A largely helical protein surface poses an awkward chemical problem when its aromatic and aliphatic side chains lie among polar and charged ones. A binder has to cover the greasy groups without taking water from polar neighbours that it cannot supply with new partners. Here the surface belonged to an HMA domain-containing protein from Flavobacteriaceae, and the binder was a nanobody (VHH).

The target sequence, possibly a single domain of the protein: MILVFKTNIFKQLEFHVKALLYSLKNISTIDFDFEDCDKILRVEATEDLSSEIELLLNSKGFYCKELE

The starting nanobody: QWQLVESGGGLVQAGGSLRLSCTASGFSVSIATMGWYRQTAGNEREWVAAITSEGITGYADSVKGRFTISRDNAKNTVYLQMNSLKPEDTAVYYCAALDEARAGSPDAEDYWGQGTPVTVSS

The two are predicted to dock like this:
């Protein structure tokens, strides 16, 4: 399934944020759209990890909120 | 000045192993997110693995279970142990670093090595 989030993550942070997210199980693909004004994060996962992703990134000081 | 130097690349047969090393100078690996990208000709760099200052490790799905990242703070060095290598792993491997203390700034800089080539033959 594809999970989509609004974030405040700049391109130079991609390396760090991917380390955090790929530490979660059952993620296969992580894509950022840094050109979008909402700094869109797309995550392909085998289960709904949206709450885990929000909590992880928010705990590190990033804004992250799932789009409906 | 901050520098990263990779070593350990080379030619290996499929199913073999290599260990890449990345030694940092001018900063401590203990305060940084350290890791590896790889690049094949004509393609964008692909994120491979990283380790945070707190020791959280992440791996791209294509390498999980085969690659292991580790850090030796005393030697200021990060390692990528690559096992069960496949021809698809053929690439130039780049060590990368991000200073986590400055990661929240729009003008934060990341640091890159010059790359070490890895060729996996069938």
């Amino acid at each position: 399934m594809i999970l989509v989030f609004k974030t405040n993550i700049f391109k130079q942070l991609e390396f760090h944020v991917k380390a955090l997210l790929y530490s979660l199980k059952n993620i296969s693909t992580i894509d950022f759209d840094f050109e979008d004004c909402d700094k869109i994060l797309r995550v392909e996962a085998t289960e709904d990890l949206s709450s885990e992703i929000e909590l992880l990134l928010n705990s590190k000081g990033f804004y992250c909120k799932e789009l409906e | 000045q901050w520098q990263l130097v990779e070593s350990g690349g080379g030619l290996v047969q499929a199913g073999g192993s290599l260990r890449l090393s990345c030694t940092a100078s001018g900063f401590s690996v203990s305060i940084a997110t350290m890791g590896w990208y790889r690049q094949t000709a004509g393609n964008e760099r692909e994120w491979v693995a990283a380790i945070t200052s707190e020791g959280i490790t992440g791996y791209a799905d294509s390498v999980k279970g085969r690659f292991t990242i580790s850090r030796d703070n005393a030697k200021n060095t990060v390692y990528l142990q690559m096992n069960s290598l496949k021809p698809e792993d053929t690439a130039v491997y780049y060590c990368a670093a991000l200073d986590e203390a400055r990661a929240g700034s729009p003008d934060a800089e990341d640091y890159w090595g010059q790359g070490t080539p890895v060729t996996v033959s069938s």

Every structure and every judgement about binding below came from computation, and none from experiment. Residues are numbered sequentially along each chain, without an antibody numbering scheme, and CDR1, CDR2 and CDR3 are the nanobody's variable loops. Each variant was made from, and compared with, the best design up to that point, called the reference.

## Variant 1: p.Thr33Ile

The change p.Thr33Ile replaced a small hydroxyl-bearing residue in CDR1 with a larger hydrocarbon. The starting nanobody could not be placed reliably on the target, so the threonine's contacts were unknown. The variant was expected to be a weaker binder. Its placement was also uncertain, leaving no structural explanation.

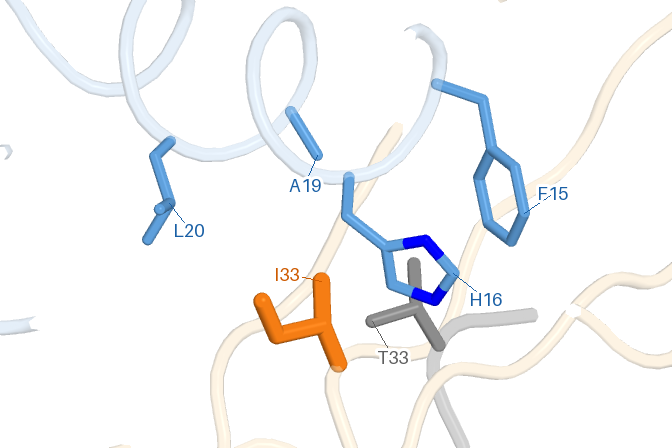
The site of p.Thr33Ile, with the old side chain in gray, the new one in orange, and target residues Phe15, His16, Ala19 and Leu20 in blue. Only one of the repeated predictions is pictured each time, with dashes for its possible hydrogen bonds; the text counts only contacts that most of the models share.

## Variant 2: p.Glu54Ser

In CDR2, p.Glu54Ser shortened a side chain whose partners were unresolved and removed its negative charge. This was predicted to destabilize the complex. A lost electrostatic attraction was conceivable, but neither model was dependable enough to show one.

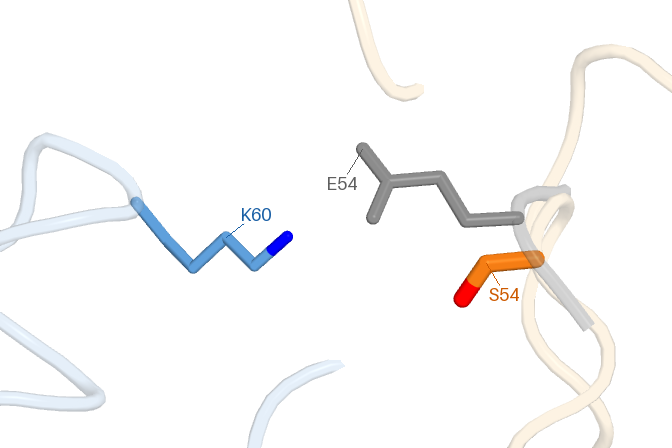
The change p.Glu54Ser, shown with target Lys60.

## Variant 3: p.Thr33Val

With p.Thr33Val, the CDR1 threonine, still without assignable contacts, kept its shape but traded its hydroxyl for a methyl group. A weaker binder was predicted. No trustworthy pose emerged, although the similar size of the two residues suggested that the hydroxyl mattered.

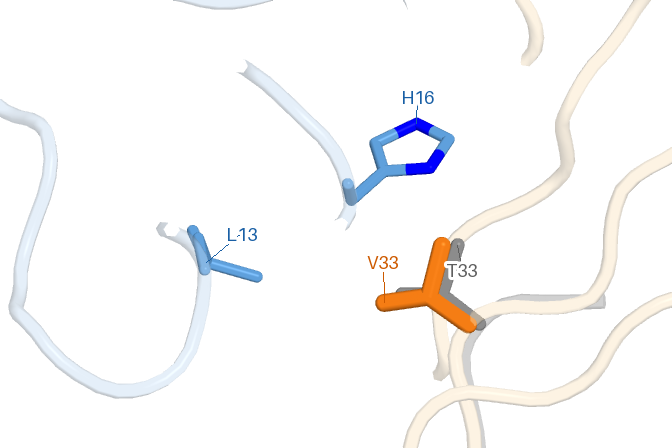
The change p.Thr33Val with target Leu13 and His16, the old binder laid onto the new pose.

## Variant 4: p.Ala96Trp

At the base of CDR3, p.Ala96Trp put a bulky indole in place of a small side chain with no established target partner. The change was predicted to destabilize the complex. Crowding was a plausible cause, though the binding geometry remained too uncertain to tell.

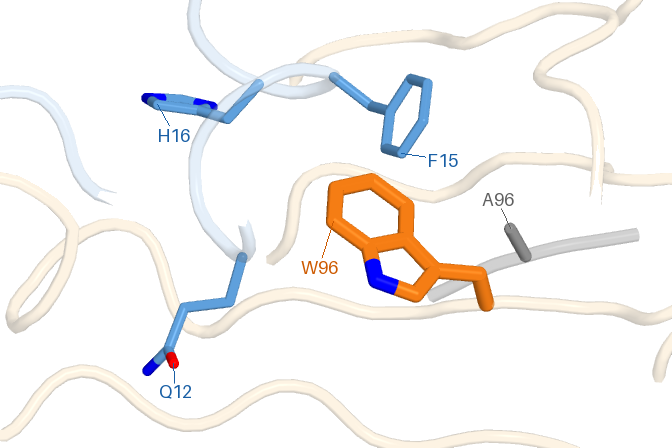
The change p.Ala96Trp alongside target Gln12, Phe15 and His16.

## Variant 5: p.Gly58Arg

The change p.Gly58Arg gave a long, positive side chain to a CDR2 glycine whose position against the target was unsettled. The resulting nanobody was expected to bind more weakly. It too lacked a reliable pose, so a need for glycine's smallness or flexibility was only a guess.

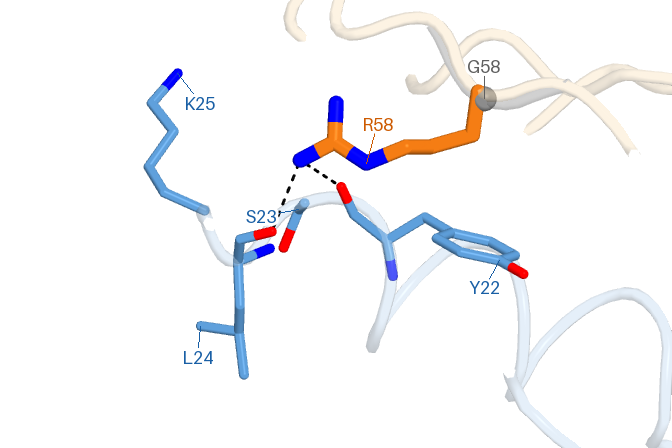
The change p.Gly58Arg with target Tyr22, Ser23, Leu24 and Lys25, the old binder superimposed on the new pose.

## Variant 6: p.Thr57Ile

Next door in CDR2, p.Thr57Ile made another residue of unknown contacts more hydrophobic while keeping its branched shape. This was predicted to stabilize the complex greatly, and the variant became the reference. The nanobody now had a credible pose, yet Ile57 only grazed target Ala19 and Ser23. Such slight contact did not explain so large a gain; perhaps isoleucine favored a loop conformation that suited the target.

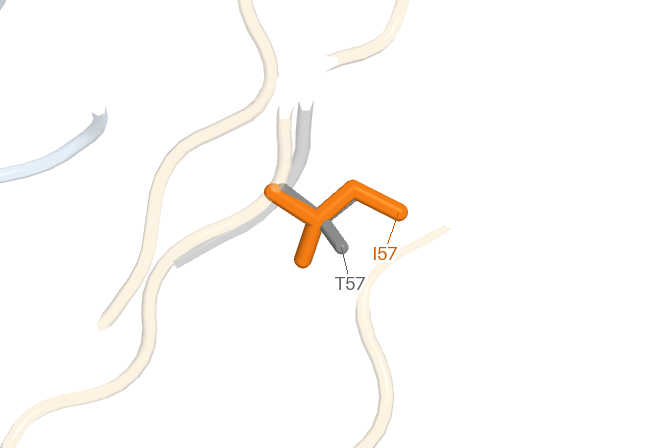
The change p.Thr57Ile, with no target residue near enough to be drawn.

## Variant 7: p.Tyr59Phe and p.Pro106Val

This variant combined p.Tyr59Phe in CDR2 with p.Pro106Val in CDR3. Tyr59 had brushed target Tyr22, while Pro106 had rested against target Phe10 and made a backbone hydrogen bond to Gln12. The pair was predicted to leave stability essentially unchanged and was not kept. Both new residues reproduced the old contacts, consistent with conservative replacements, though opposing effects could have cancelled.

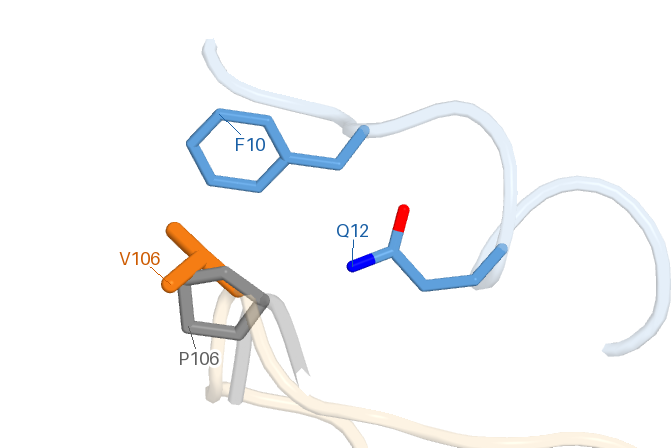
The change p.Pro106Val beside target Phe10 and Gln12.

## Variant 8: p.Tyr59His and p.Pro106Leu

The same positions received p.Tyr59His and p.Pro106Leu, again replacing the tyrosine near target Tyr22 and the proline that met Phe10 and Gln12. Expected to be a stronger binder, this variant became the reference. His59 still only skimmed Tyr22, and Leu106 held no consistent target contact, but the binder's Ala103 now lay against target Leu13. Removing proline's backbone constraint may have let CDR3 settle differently, although neither change could be credited alone.

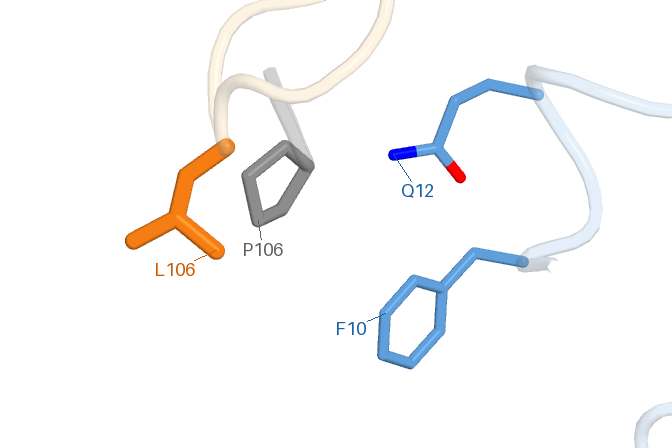
The change p.Pro106Leu beside target Phe10 and Gln12.

## Variant 9: p.Thr33Ile

The change p.Thr33Ile returned in a reference where Thr33 sat against target Phe15 and His16 and hydrogen-bonded to the histidine. It was predicted to destabilize the complex severely. The variant could no longer be placed with confidence. Isoleucine's side chain cannot form that hydrogen bond and needs more room, either of which could have disturbed the fit.

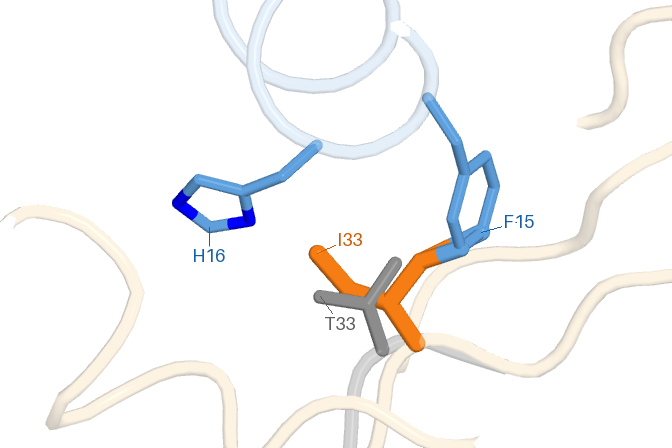
The change p.Thr33Ile with target Phe15 and His16.

## Variant 10: p.Met34Trp

In CDR1, p.Met34Trp enlarged a methionine that had made only glancing contact with target Phe15. The prediction was for a weaker binder. Tryptophan engaged Phe15 no better, although the binder's Leu98 gained contact with target Leu13. The contacts did not account for the loss, but this position usually points into the nanobody core, where an indole might strain the fold.

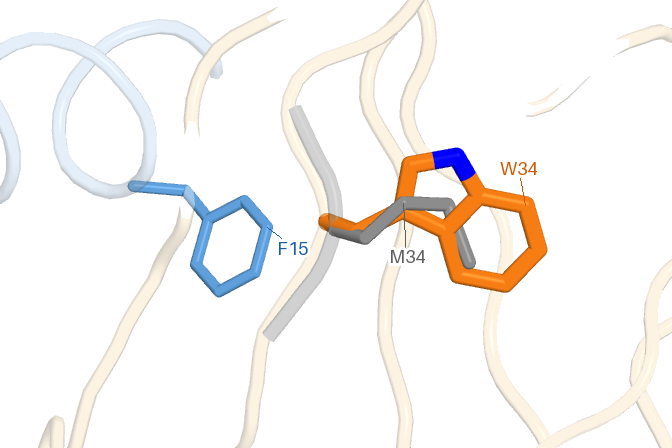
The change p.Met34Trp near target Phe15.

## Variant 11: p.Asp110Thr

Toward the end of CDR3, p.Asp110Thr removed the charge from a residue that scarcely reached target Gln12. The change was predicted to stabilize the complex and was carried forward. Thr110 remained just as peripheral, but the binder's Leu98 now nestled against target Phe15. The benefit may therefore have been indirect, with a loop adjustment bringing two hydrophobic groups together.

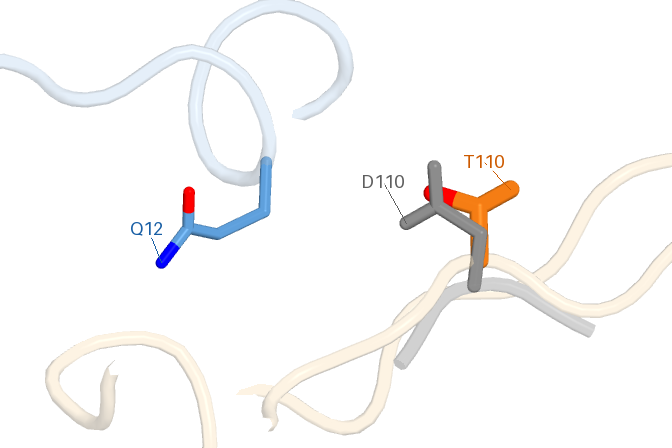
The change p.Asp110Thr near target Gln12.

## Variant 12: p.Leu98Glu

The change p.Leu98Glu introduced a carboxylate where the CDR3 leucine had leaned on target Phe15. This variant was expected to be a far weaker binder. Glu98 formed a hydrogen bond to the backbone of target His16, but its packing with Phe15 was gone, as was the backbone hydrogen bond from binder Ser105 to target Gln12. The new bond probably could not repay the cost of drawing a charge out of water and giving up nonpolar contact.

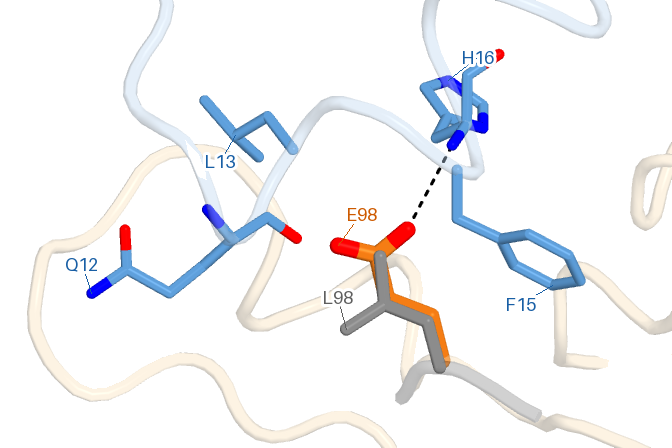
The change p.Leu98Glu with target Gln12, Leu13, Phe15 and His16.

## Variant 13: p.Thr33Ile

With Thr110 now present, p.Thr33Ile was made again. Thr33 had retained its contacts with target Phe15 and His16, including the hydrogen bond. The complex was predicted to be strongly destabilized, and no dependable pose remained. The altered CDR3 had apparently done nothing to relax the demands on this CDR1 position.

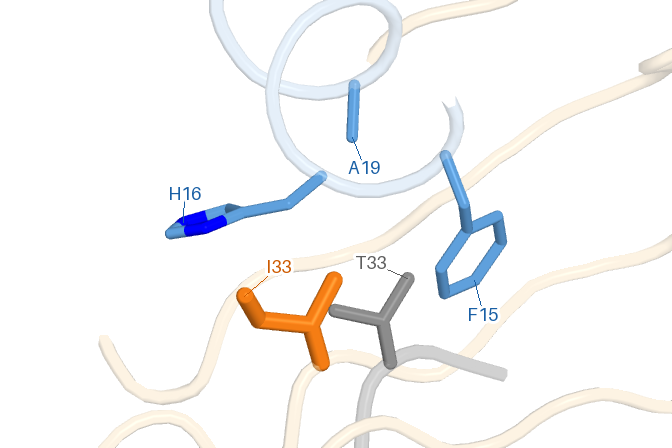
The change p.Thr33Ile with target Phe15, His16 and Ala19.

## Variant 14: p.Thr33Val

The change p.Thr33Val offered a near match in size for the threonine that touched target Phe15 and hydrogen-bonded to His16. A much weaker binder was predicted. Val33 met both rings but lacked the hydrogen bond. Elsewhere in the binder, Leu98 gained packing and Glu100 a hydrogen bond with target His16, while Thr52 lost contact with that histidine and Ser105 lost its backbone bond to target Gln12. Because valine added almost no bulk, the missing hydroxyl was the likeliest cause.

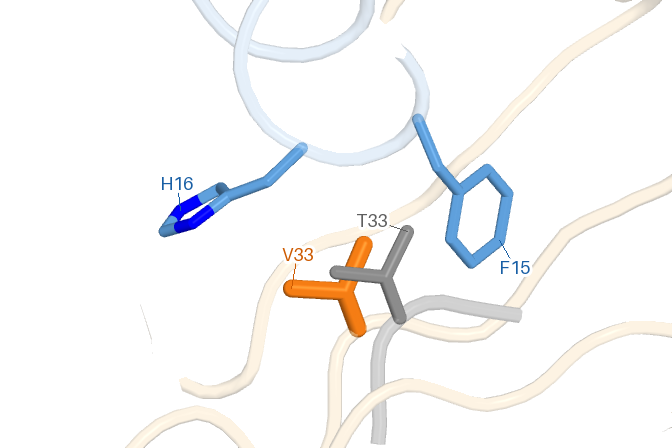
The change p.Thr33Val with target Phe15 and His16.

## Variant 15: p.Gly58Val

In CDR2, p.Gly58Val added a branched side chain where glycine had lightly met target Ala19, Tyr22 and Ser23. It was predicted to destabilize the complex greatly, and the binding geometry became uncertain. As with arginine earlier, the side chain may have obstructed close approach to the helix or restricted the backbone. Sparse contacts at a glycine need not mean spare room.

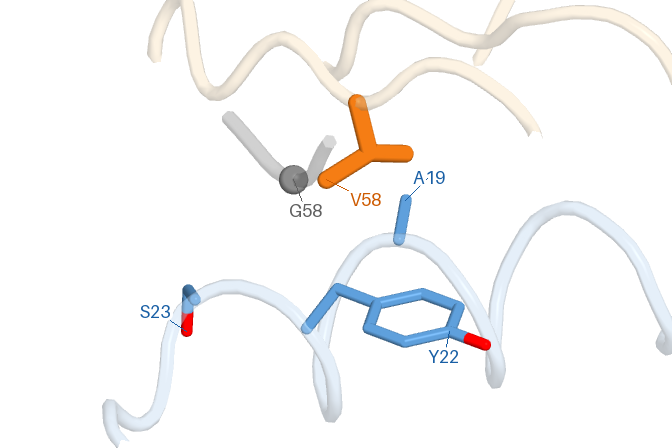
The change p.Gly58Val alongside target Ala19, Tyr22 and Ser23.

## Variant 16: p.Leu98Ile

The change p.Leu98Ile moved the branch point of the CDR3 side chain lying against target Phe15. The variant was expected to be a weaker binder, even though Ile98 contacted both Phe15 and target Gln12. Keeping a hydrocarbon here cost less than introducing glutamate, but branching closer to the backbone may have suited the ring or the loop less well.

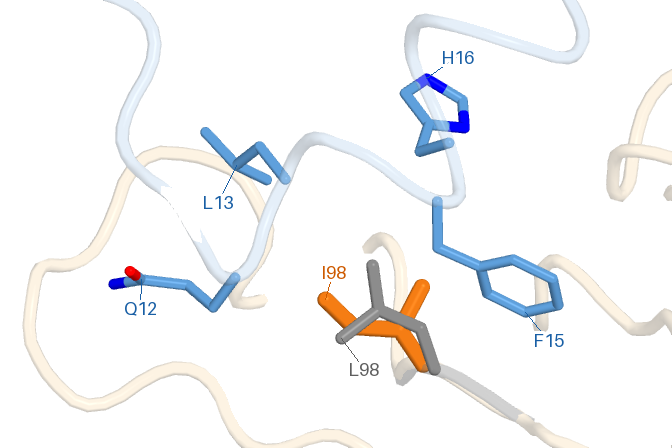
The change p.Leu98Ile with target Gln12, Leu13, Phe15 and His16.

## Variant 17: p.Gly58Phe and p.Ala103Glu

Here p.Gly58Phe in CDR2 accompanied p.Ala103Glu in CDR3. The glycine had skirted target Ala19, Tyr22 and Ser23, and the alanine had rested on target Leu13. Together the changes were predicted to destabilize the complex severely, and the new contacts could not be assigned. Bulk beside the helix and charge beside a leucine were both plausible liabilities, but their effects could not be separated.

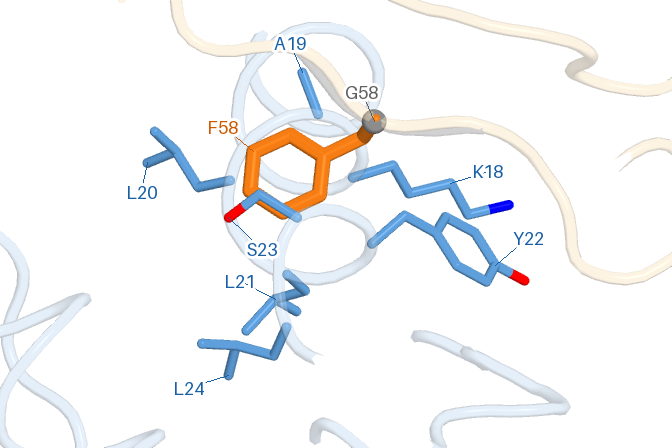
The change p.Gly58Phe with target residues Lys18 through Leu24, the variant laid onto the earlier design's pose.

## Variant 18: p.Ala96Glu

With p.Ala96Glu, a longer, charged side chain replaced the CDR3 methyl group that abutted target Phe15. Binding was expected to be far weaker. Glu96 still contacted the ring, but binder Leu98 no longer did. Together with the earlier tryptophan result, this suggested a space suited to a small residue, with partial burial of charge a possible further penalty.

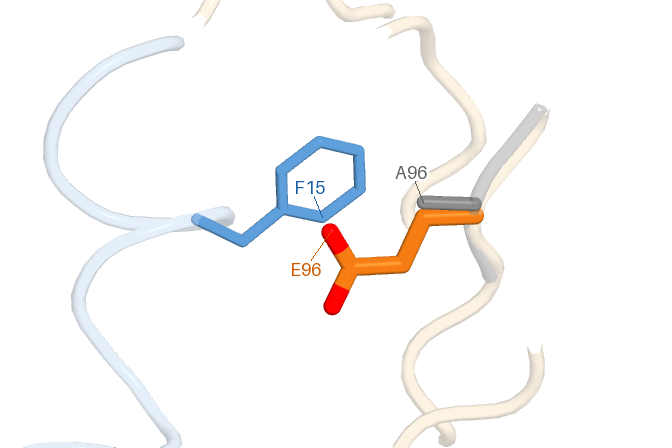
The change p.Ala96Glu beside target Phe15.

## Variant 19: p.Thr33Tyr and p.Leu106His

This variant paired p.Thr33Tyr in CDR1 with p.Leu106His in CDR3. Thr33 had packed against target Phe15 and His16 and hydrogen-bonded to the latter, whereas Leu106 just reached target Gln12 in this reference. The combination was predicted to give a much weaker binder, with no reliable placement. Tyrosine carries its hydroxyl beyond a large ring, making it an unlikely substitute for threonine, but the histidine could also have contributed.

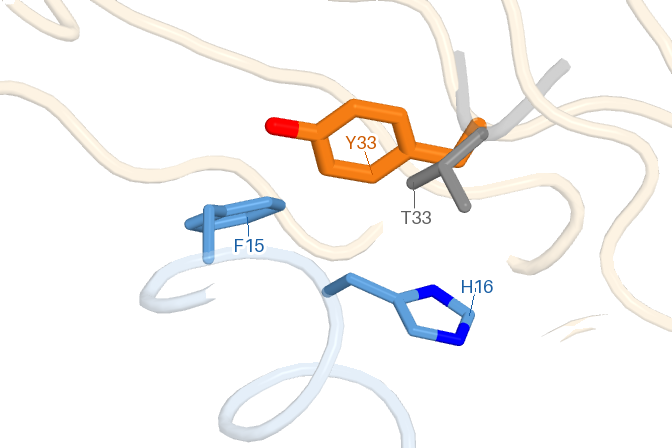
The change p.Thr33Tyr with target Phe15 and His16.

## The final design and what the target favored

The best design overall was variant 11, which carried p.Thr57Ile, p.Tyr59His, p.Pro106Leu and p.Asp110Thr. It was expected to be a far stronger binder than the start, and its interface was modelled with moderate confidence.

Its sequence: QWQLVESGGGLVQAGGSLRLSCTASGFSVSIATMGWYRQTAGNEREWVAAITSEGIIGHADSVKGRFTISRDNAKNTVYLQMNSLKPEDTAVYYCAALDEARAGSLDAETYWGQGTPVTVSS

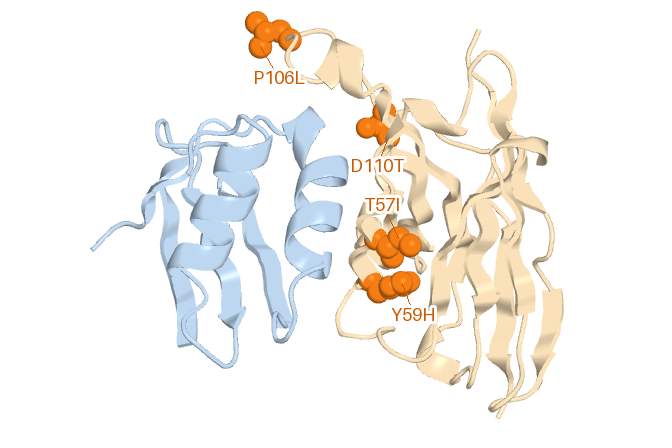
The whole final complex, with the target in pale blue, the binder in pale orange, and side chains that differ from the start as orange spheres.

The modelled interface centred on target Phe15 and His16. The binder's Thr33, Ala50, Ala96 and Leu98 gathered around the phenylalanine with framework residues Tyr37 and Trp47, while Thr33, Thr52 and Glu100 met the histidine. Trp47 also hydrogen-bonded to the Phe15 backbone and lay along target Lys18, Ala19 and Tyr22.

Around this centre, binder Glu54 formed a salt bridge with target Lys60, which may explain why serine fared worse there. Binder Ile56, Asp61 and Ala103 contacted target Leu20, Ser28 and Leu13, respectively, and binder Ser105 and Ala108 engaged target Gln12. Many of these positions were never varied, so their importance rested on the model alone.

The predictions favored a close-fitting, nonpolar surround for target Phe15, with a small alanine at binder position 96 and leucine at 98. They also favored threonine at 33 as a compact hydrogen-bonding partner for target His16, glycine at 58 and glutamate at 54. The gains came at the margins, from isoleucine at 57, threonine at 110, and histidine at 59 together with leucine at 106, probably through effects on loop shape. The changes to avoid, on these predictions, were removing the hydroxyl at 33, adding bulk at 34, 58 or 96, and placing negative charge against target Phe15.